Fitting an antibody to a helical face of an ABM domain protein

How does a binder cover exposed hydrocarbon without stranding the polar groups around it? That is the problem posed by this site on an ABM domain-containing protein from Actinomycetota. Its helices and loops place proline, methionine and leucine among lysine, glutamate and amide side chains, which need hydrogen-bonding partners if they lose their water. All the structures and binding effects described here come from prediction, not experiment.

The target sequence is MHAVVARSTINDFERGRQYLREKGIPSISQAPGFVAAQWVRLDEKTGTSMLTFESEEAANAAAEMLRTNPPAGDAVTINSIEVGEVVERV

The starting antibody Fv is VH: EVQLVQSGAEVKKPGESLKISCKASGYTFTVYIIGWVRQMPGKGLEWMGIIFVVVSVTRYSPSFQGQVTISADKSISTAYLQWSSLKASDTAMYYCARARFFSWSMDYWGQGTLVTVSS VL: DIQMTQSPSSLSASVGDRVTITCQASQDIRISLNWYQQKPGKAPKLLIYDSTYLKTGVPSRFSGSGSGTDFTLTISSLQPEDIATYYCQQGLNPPSKTFGQGTKVEIK

This is the structural model for those sequences.
């Protein structure tokens, strides 16, 4: 099990949240091997997310799709995308 | 530049098998989705199915489930559409297209492969 | 399954006319609506994604609007090269990625 970890600048929180609800979540939920996701607001301008997948191959595919096909609009800017092993979860 | 180049036109008889190809270039093949679309003569566009190339996961429209096989060969950046036994009703133009993940829009299309199935 | 219904099935207009094509979804698809142009004998071409976003290189006379169930493609000033069939396509649910039946646009 592997996760995609993204760090983002939030330029417009309400537009970003609306896009996430209307497009981001429906699309990510359909990605092969998808298990779970969390989007976290760390402060007014800073967000992070963890997207968990059944395999490293599925997580790497999702990471590359995000790098090459970022969500439409400029409400959120993705600053980094990393893939790592899920060591523990509950 | 992104290109999808399809194999040439086919003239076949009912009962024959067929595998048509779609070769991608100008982008990283494995990180996009390839979709197949049918257009019968004088008719509209019909979504057939997609493949998530990197993991080789396919999803079919209900009308096409069990009727065709979608596959890909990552080593040569090529997607395929395949019939085990063609019918006259399979006569159509077939397009491959690259799909964008979030919009599910097909942003680049192949030129089409005309398949004619007749006695 | 989500059904997509386009109106009209065909239309004739003069060069310079404002042309409006509508697309209705059988259920709420939010902004998940894409528009394609297919010229005679050619492959389809993406014009607009997610209801309002113009694909790079598409002329600015094309615009899209709508959300929920009702969507519109507008050509602000019809040009001779805009003779084509236009298709809407919902992008919300992969198993139901359905195209509308198409709208044929001609010059009179």
């Amino acid at each position: 099990m592997h996760a995609v970890v993204a760090r983002s600048t939030i330029n417009d929180f309400e537009r970003g949240r609306q896009y996430l609800r209307e497009k981001g979540i429906p699309s990510i939920s359909q990605a092969p091997g998808f298990v779970a996701a969390q989007w976290v607001r760390l402060d007014e301008k800073t967000g992070t997310s963890m997207l968990t997948f059944e395999s490293e191959e599925a997580a790497n595919a999702a990471a590359e799709m995000l790098r090459t096909n970022p969500p439409a609009g400029d409400a959120v800017t993705i600053n980094s995308i990393e893939v790592g092993e899920v060591v523990e979860r509950v | 530049e992104v290109q999808l180049v399809q194999s040439g036109a086919e003239v076949k008889k009912p009962g024959e098998s067929l595998k048509i190809s779609c070769k991608a270039s100008g982008y990283t093949f494995t990180v996009y989705i390839i979709g197949w679309v049918r257009q019968m003569p004088g008719k509209g566009l019909e979504w057939m199915g997609i493949i998530f190339v990197v993991v080789s996961v396919t999803r079919y429209s209900p009308s096409f489930q069990g009727q065709v096989t979608i596959s890909a060969d990552k080593s040569i950046s090529t997607a395929y559409l395949q019939w085990s036994s063609l019918k006259a009703s399979d006569t159509a133009m077939y397009y491959c297209a690259r799909a964008r993940f979030f919009s599910w829009s097909m942003d680049y299309w192949g030129q089409g492969t005309l398949v004619t199935v007749s006695s | 399954d989500i059904q997509m219904t386009q109106s009209p099935s065909s239309l004739s207009a003069s060069v310079g006319d404002r042309v409006t094509i509508t697309c209705q979804a059988s259920q709420d698809i939010r902004i998940s609506l894409n528009w394609y142009q297919q010229k005679p004998g050619k492959a389809p071409k993406l014009l607009i994604y997610d209801s309002t976003y113009l694909k790079t290189g598409v002329p600015s006379r094309f615009s899209g609007s709508g959300s929920g169930t009702d969507f519109t493609l507008t050509i602000s000033s019809l040009q001779p090269e805009d003779i084509a069939t236009y298709y809407c396509q919902q992008g919300l649910n992969p198993p139901s990625k359905t195209f509308g039946q198409g709208t044929k646009v001609e010059i009179k």

Residues are numbered sequentially along each chain, not by an antibody scheme. H: and L: mark the binder's heavy and light chains, and residues without a prefix belong to the target. Each step alters the best design so far and is compared with it.

What does H:T28S do to a CDR-H1 threonine that has no steady contact with the target? Predicted affinity is about the same, and the starting design stays. Serine makes no steady contact either, so the missing methyl group probably has little to influence.

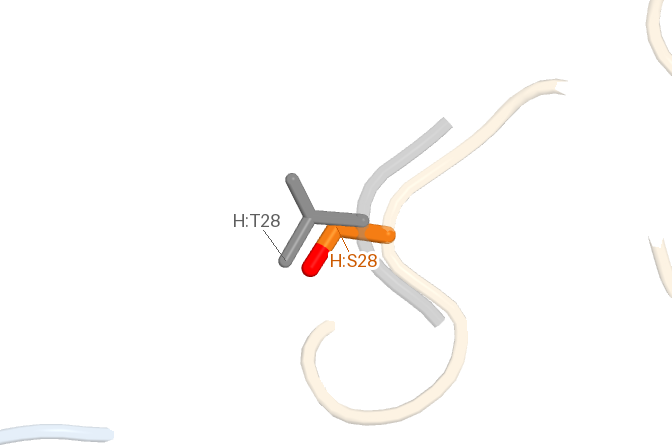
H:T28S, with no target residue near enough to draw; close-ups show the old side chain in gray, the new one in orange and target residues in blue. Only one of the repeated predictions is pictured each time, with dashes for its possible hydrogen bonds; some don't hold up in repeat predictions, and the text doesn't count them.

In CDR-L3, L:G91 hydrogen-bonds to K23 through its backbone. What happens with L:G91S? Predicted affinity rises, and the substitution is carried forward. Serine also bonds to K23, while H:W104 and L:K97 gain contact with Q30 and L:R30 bonds to the backbone of R21. A small side chain in place of flexible glycine may steady the loop and its neighbors, so the benefit need not come from the serine's own bond.

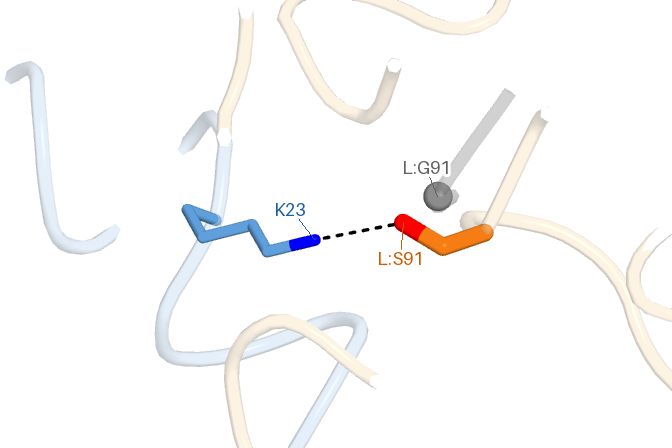
L:G91S beside target residue K23.

H:R59, in CDR-H2, donates a hydrogen bond to the backbone of Q30. How does H:R59S fare? It ranks worse, so arginine stays. Serine has no steady target contact, probably because it is too short to span the gap that arginine bridges.

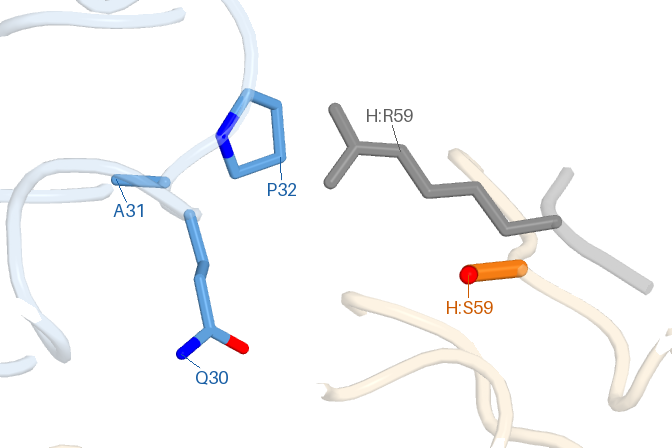
H:R59S with target residues Q30, A31 and P32.

The CDR-H3 residue H:F101 rests against M65. What follows from H:F101P, which exchanges an aromatic ring for a small aliphatic one? The calculation shows no clear preference, and phenylalanine is kept. Proline touches M65 and N69, while H:R100 loses N69 and H:W104 loses its bond to S27. Gains elsewhere may offset these losses, and a nonpolar contact with M65 apparently need not be aromatic.

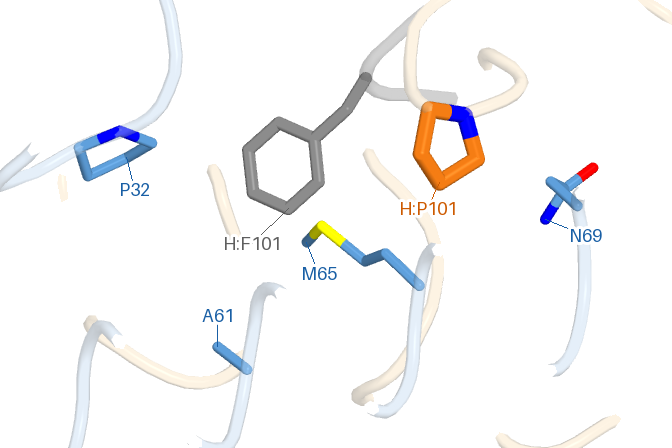
H:F101P with target residues P32, A61, M65 and N69.

H:F52, in CDR-H2, lies against P32. What is the effect of putting a carboxylate there with H:F52D? Predicted affinity falls sharply, and the substitution is dropped. The variant cannot be placed reliably on the target, so it has no contacts to interpret. Aromatic faces pair well with proline rings, and a short, charged side chain is probably a poor replacement.

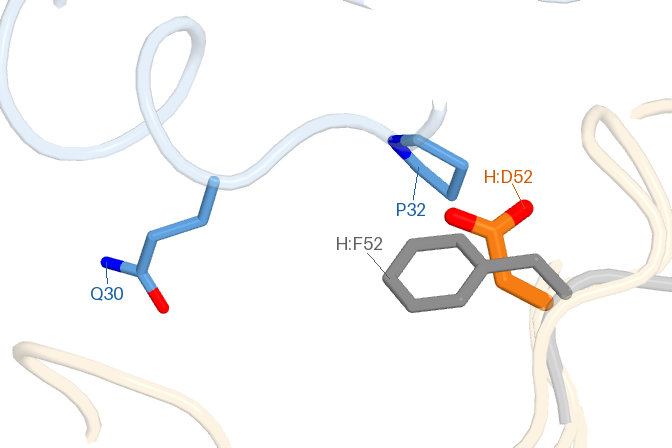
H:F52D laid onto the earlier design's pose, with target residues Q30 and P32.

What if H:V55I enlarges a CDR-H2 valine touching P32 while H:F101Q puts an amide in place of the ring on M65? The pair ranks far worse and is discarded. Isoleucine touches P32 and E57, and glutamine still meets M65, but H:V57 loses P32, H:F102 loses its backbone bond to K23 and H:W104 its bond to S27. Crowding near P32 and polarity beside methionine are both plausible causes, and this step cannot separate them.

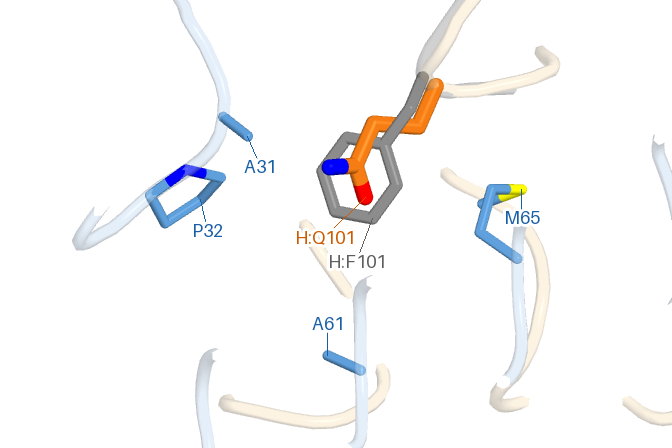
H:F101Q with target residues A31, P32, A61 and M65.

H:F52V shrinks the side chain on P32, and H:S103T adds a methyl group to a CDR-H3 serine that only grazes K23. How do they do together? They are predicted to impair binding greatly, and neither is kept. Valine still touches P32 and threonine's backbone bonds to K23, but the bonds from L:S91 to K23 and H:W104 to S27 disappear. Losing the broad ring is a reasonable suspect, though the substitutions are not isolated.

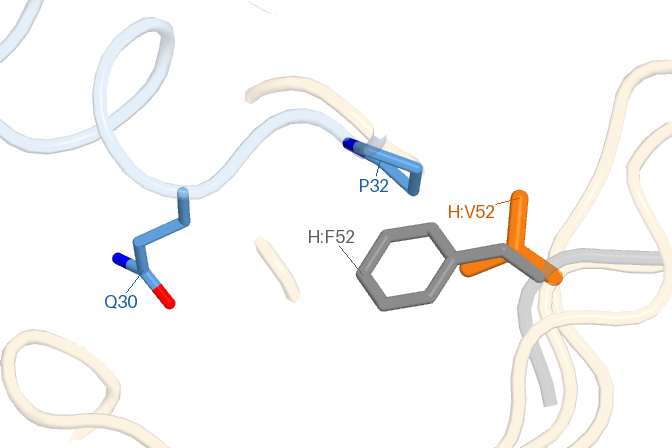
H:F52V with target residues Q30 and P32.

H:R100, in CDR-H3, both leans on N69 and hydrogen-bonds to it. What does H:R100F change? Predicted affinity hardly moves, and arginine remains. Phenylalanine keeps the contact without the bond, and small gains appear elsewhere, including H:V31 against M65. The bond may be worth little, since water can satisfy an exposed amide too.

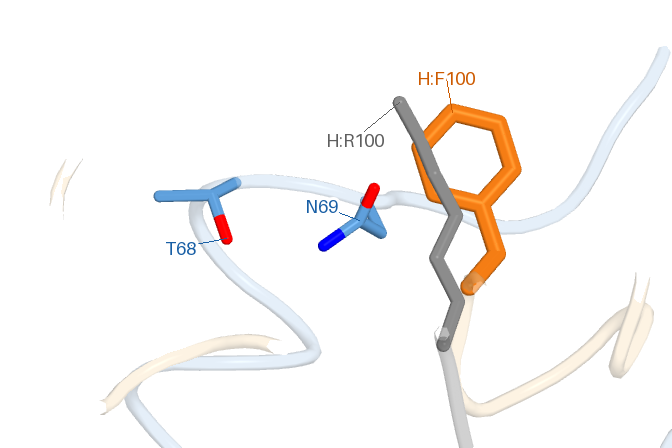
H:R100F with target residues T68 and N69.

Histidine is aromatic but polar. How does H:F101H compare with the phenylalanine against M65? It is disfavored by the calculation and set aside. Histidine still reaches M65, and H:W104 loses its bond to S27, but that loss also accompanies the tolerated proline. A likelier explanation is the cost of placing polar ring nitrogens in nonpolar surroundings.

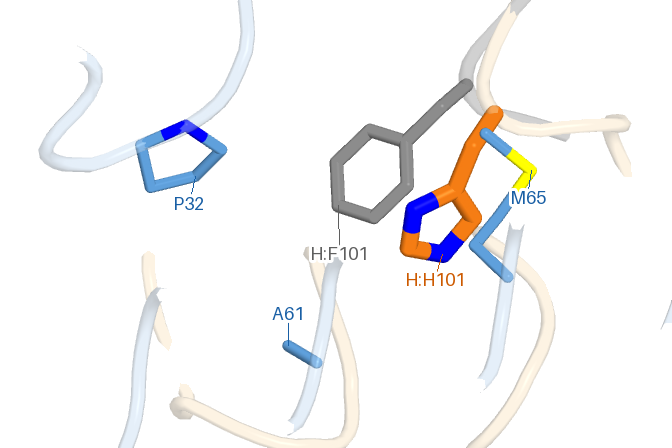
H:F101H with target residues P32, A61 and M65.

What comes of combining H:F52L, at the contact with P32, and L:Y53K, at a CDR-L2 tyrosine resting on A72? Predicted affinity decreases greatly, so both aromatic residues stay. No trustworthy binding arrangement emerges. Leucine may lack the flat face that suits P32, but lysine also replaces a ring with a charge, and either could be responsible.

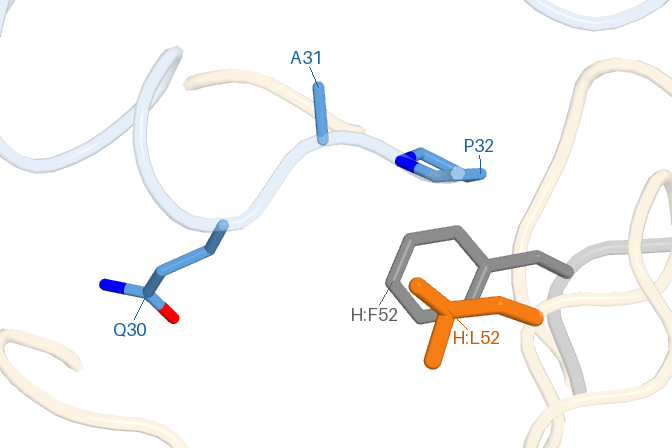
H:F52L with target residues Q30, A31 and P32.

L:S91 hydrogen-bonds to K23. What happens when L:S91A removes its hydroxyl? The variant ranks about level, and serine is retained. Alanine makes only slight contact with K23, so the bond appears dispensable. This supports the inference that serine's advantage over glycine comes from having a small side chain at all.

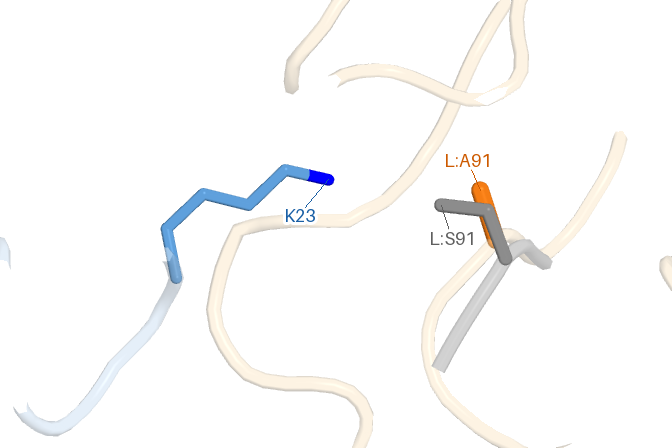
L:S91A beside target residue K23.

In CDR-H3, H:W104 bonds to S27 and lies against Q30. What does H:W104F, which has no ring nitrogen, do? Predicted affinity is essentially unchanged, and tryptophan stays. Phenylalanine keeps the Q30 contact and gives up the bond, suggesting that this bond adds little and a smaller ring covers enough.

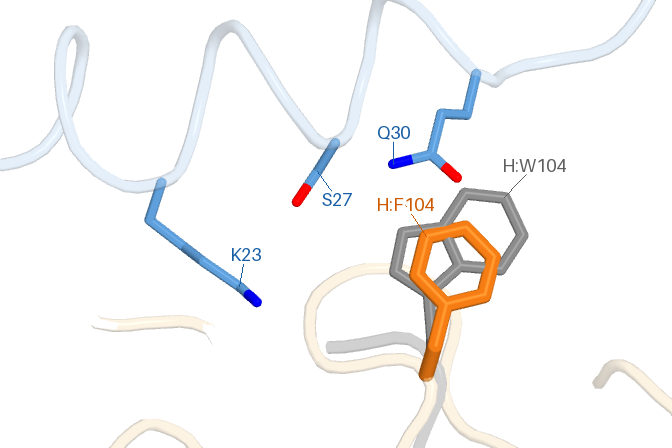
H:W104F with target residues K23, S27 and Q30.

What if H:F52A trims the ring on P32 to a methyl group, with no other substitution? The design ranks far worse and is dropped. Its position on the target becomes uncertain. Since alanine brings no charge, the loss of the ring itself seems enough to undermine the modelled interface.

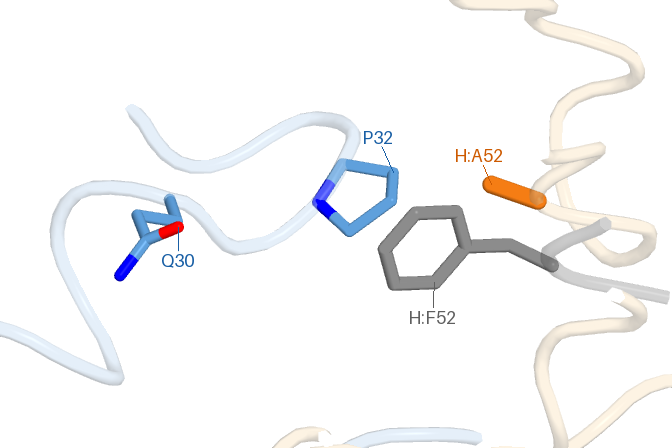
H:F52A with target residues Q30 and P32.

H:F52Y adds a hydroxyl to the ring on P32, while H:F101V puts a branched side chain in place of the ring on M65. How does this pair rank? Predicted affinity falls, and the best design so far is unchanged. Tyrosine keeps P32 and bonds to the backbone of Q30, valine keeps M65, and H:W104 loses its bond to S27. The contacts do not explain the decline, and neither substitution can be blamed alone.

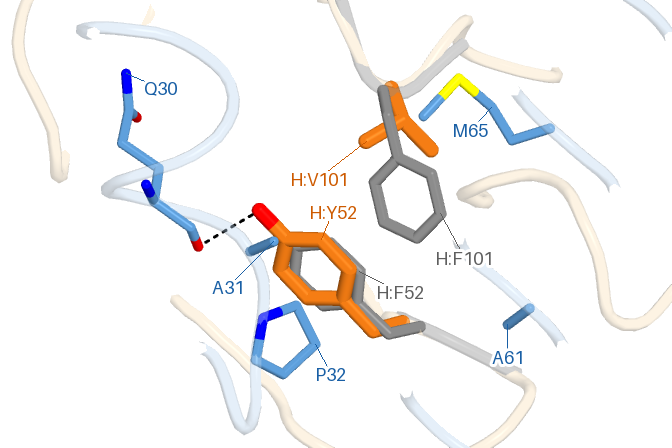
H:F101V and H:F52Y with target residues Q30, A31, P32, A61 and M65.

H:V31, in CDR-H1, presses against E64. What results when H:V31G removes its side chain? The substitution is predicted to improve binding and joins the design. The glycine backbone bonds to N69, H:T30 bonds to E64 and H:F52 reaches M65, although H:R100 no longer leans on N69. Removing the valine probably lets the loop settle closer and gives the glutamate a polar partner in place of hydrocarbon.

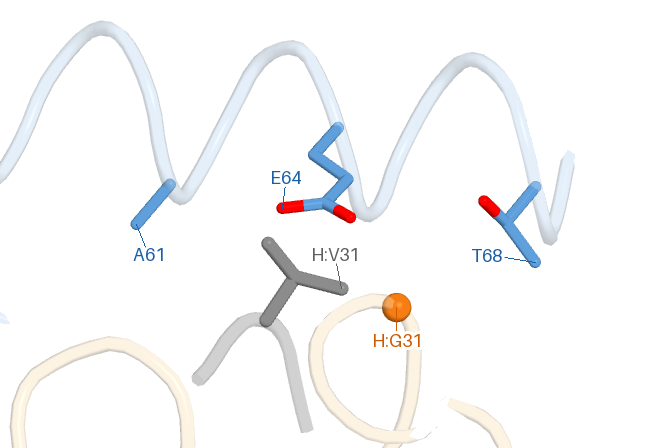
H:V31G with target residues A61, E64 and T68.

In CDR-L1, L:I31 touches Y19 and K23. What does the larger ring of L:I31F bring? The ranking is about the same, so isoleucine is kept. Phenylalanine meets E22 and K23 and no longer Y19. H:F102 gains I28, but L:R30 loses its bond to R21 and L:Y53 loses A72. The added bulk seems merely to trade contacts.

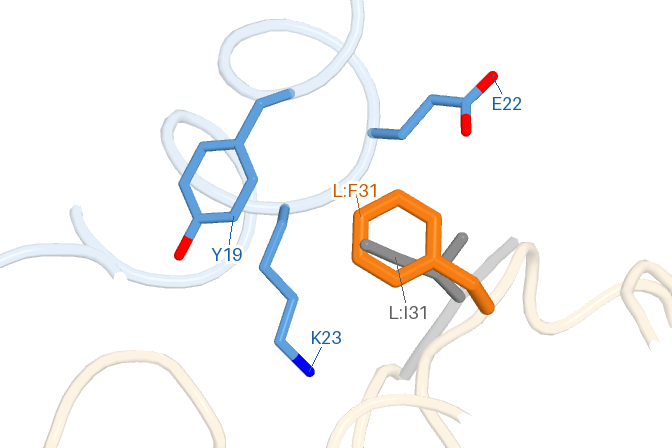
L:I31F with target residues Y19, E22 and K23.

H:V54, in CDR-H2, sits against A61. What is the effect of shortening it with H:V54A? Predicted affinity increases, and alanine is carried forward. It still touches A61, while H:F101 gains a backbone bond to N69 and H:F102 gains contact with I28. Because A61 offers only a methyl group on a helix, a smaller partner may let the whole heavy chain sit more snugly.

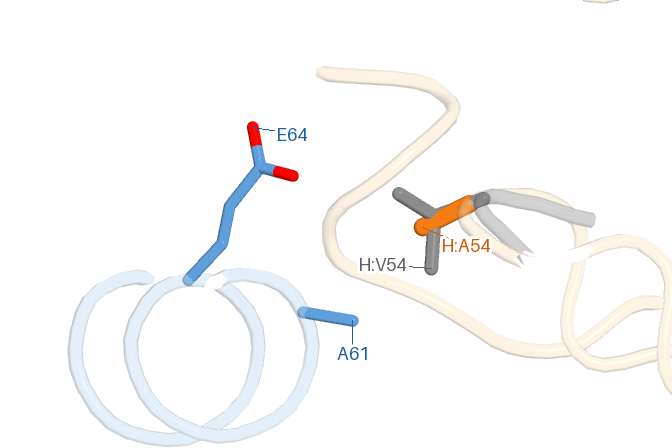
H:V54A with target residues A61 and E64.

H:F102, in CDR-H3, contacts G24, S27, I28, L66, P70 and P71, and its backbone bonds to K23 and S27. Its neighbor H:S103 just brushes K23. What do H:F102I and H:S103T do together? The calculation favors the pair, and both are kept. Isoleucine touches Y19, S27, I28 and L66 and retains the backbone bond to S27, while threonine lightly meets Y19 and K23. H:I33 gains M65, H:F101 gains L66, and H:R100 bonds to N69 as the H:F101 backbone lets it go. These branched residues may shape the loop to fit better, but neither can take the credit alone.

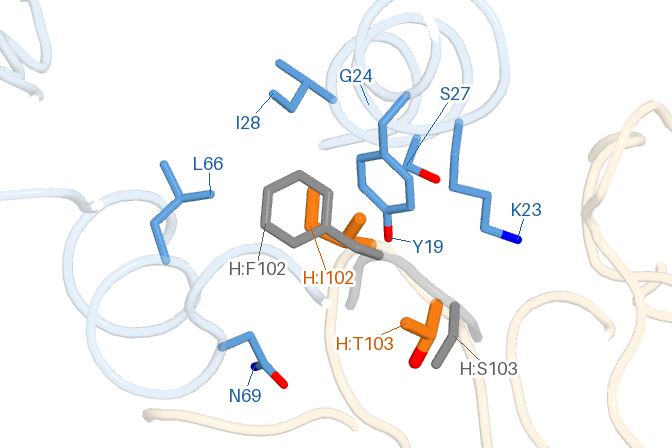
H:F102I and H:S103T with target residues Y19, K23, G24, S27, I28, L66 and N69.

That variant is the best design overall. It carries H:V31G, H:V54A, H:F102I, H:S103T and L:G91S, ranks far better than the start, and has a confidently predicted interface.

Its sequence is VH: EVQLVQSGAEVKKPGESLKISCKASGYTFTGYIIGWVRQMPGKGLEWMGIIFVAVSVTRYSPSFQGQVTISADKSISTAYLQWSSLKASDTAMYYCARARFITWSMDYWGQGTLVTVSS VL: DIQMTQSPSSLSASVGDRVTITCQASQDIRISLNWYQQKPGKAPKLLIYDSTYLKTGVPSRFSGSGSGTDFTLTISSLQPEDIATYYCQQSLNPPSKTFGQGTKVEIK

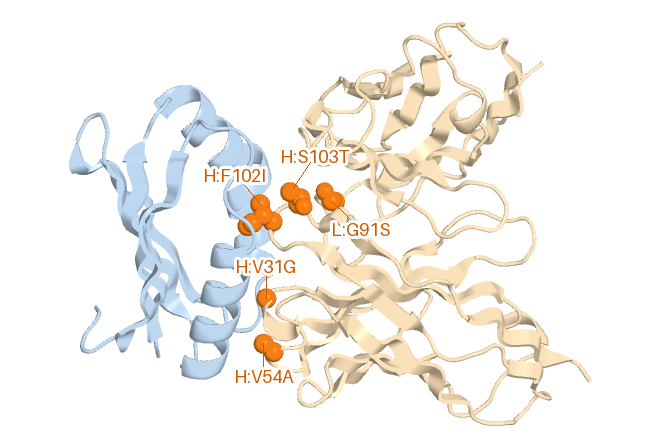
The whole final complex, with the target in pale blue, the binder in pale orange and side chains that differ from the start as orange spheres.

What, then, does this target want? The predictions favor a nonpolar center. Phenylalanine at H:52 covers P32 and M65, flanked at P32 by H:V55 and H:V57, and every variant lacking it ranks worse. H:101 suits phenylalanine or proline against M65, and isoleucine at H:102, paired with threonine at H:103, fits against Y19, I28 and L66. Facing the helix that carries A61 and E64, the predictions favor small residues, alanine at H:54 and glycine at H:31.

Around that center, they favor the long reach of H:R59 to the backbone of Q30 and a small side chain at L:91. K23 is met by a salt bridge from L:D50 and a hydrogen bond from L:S32, though neither position is varied here. The side-chain hydrogen bonds at H:100, H:104 and L:91 each appear replaceable. What the predictions disfavor is a small or charged residue at H:52, a polar ring at H:101, a short side chain at H:59, and valine's extra bulk at H:31 or H:54.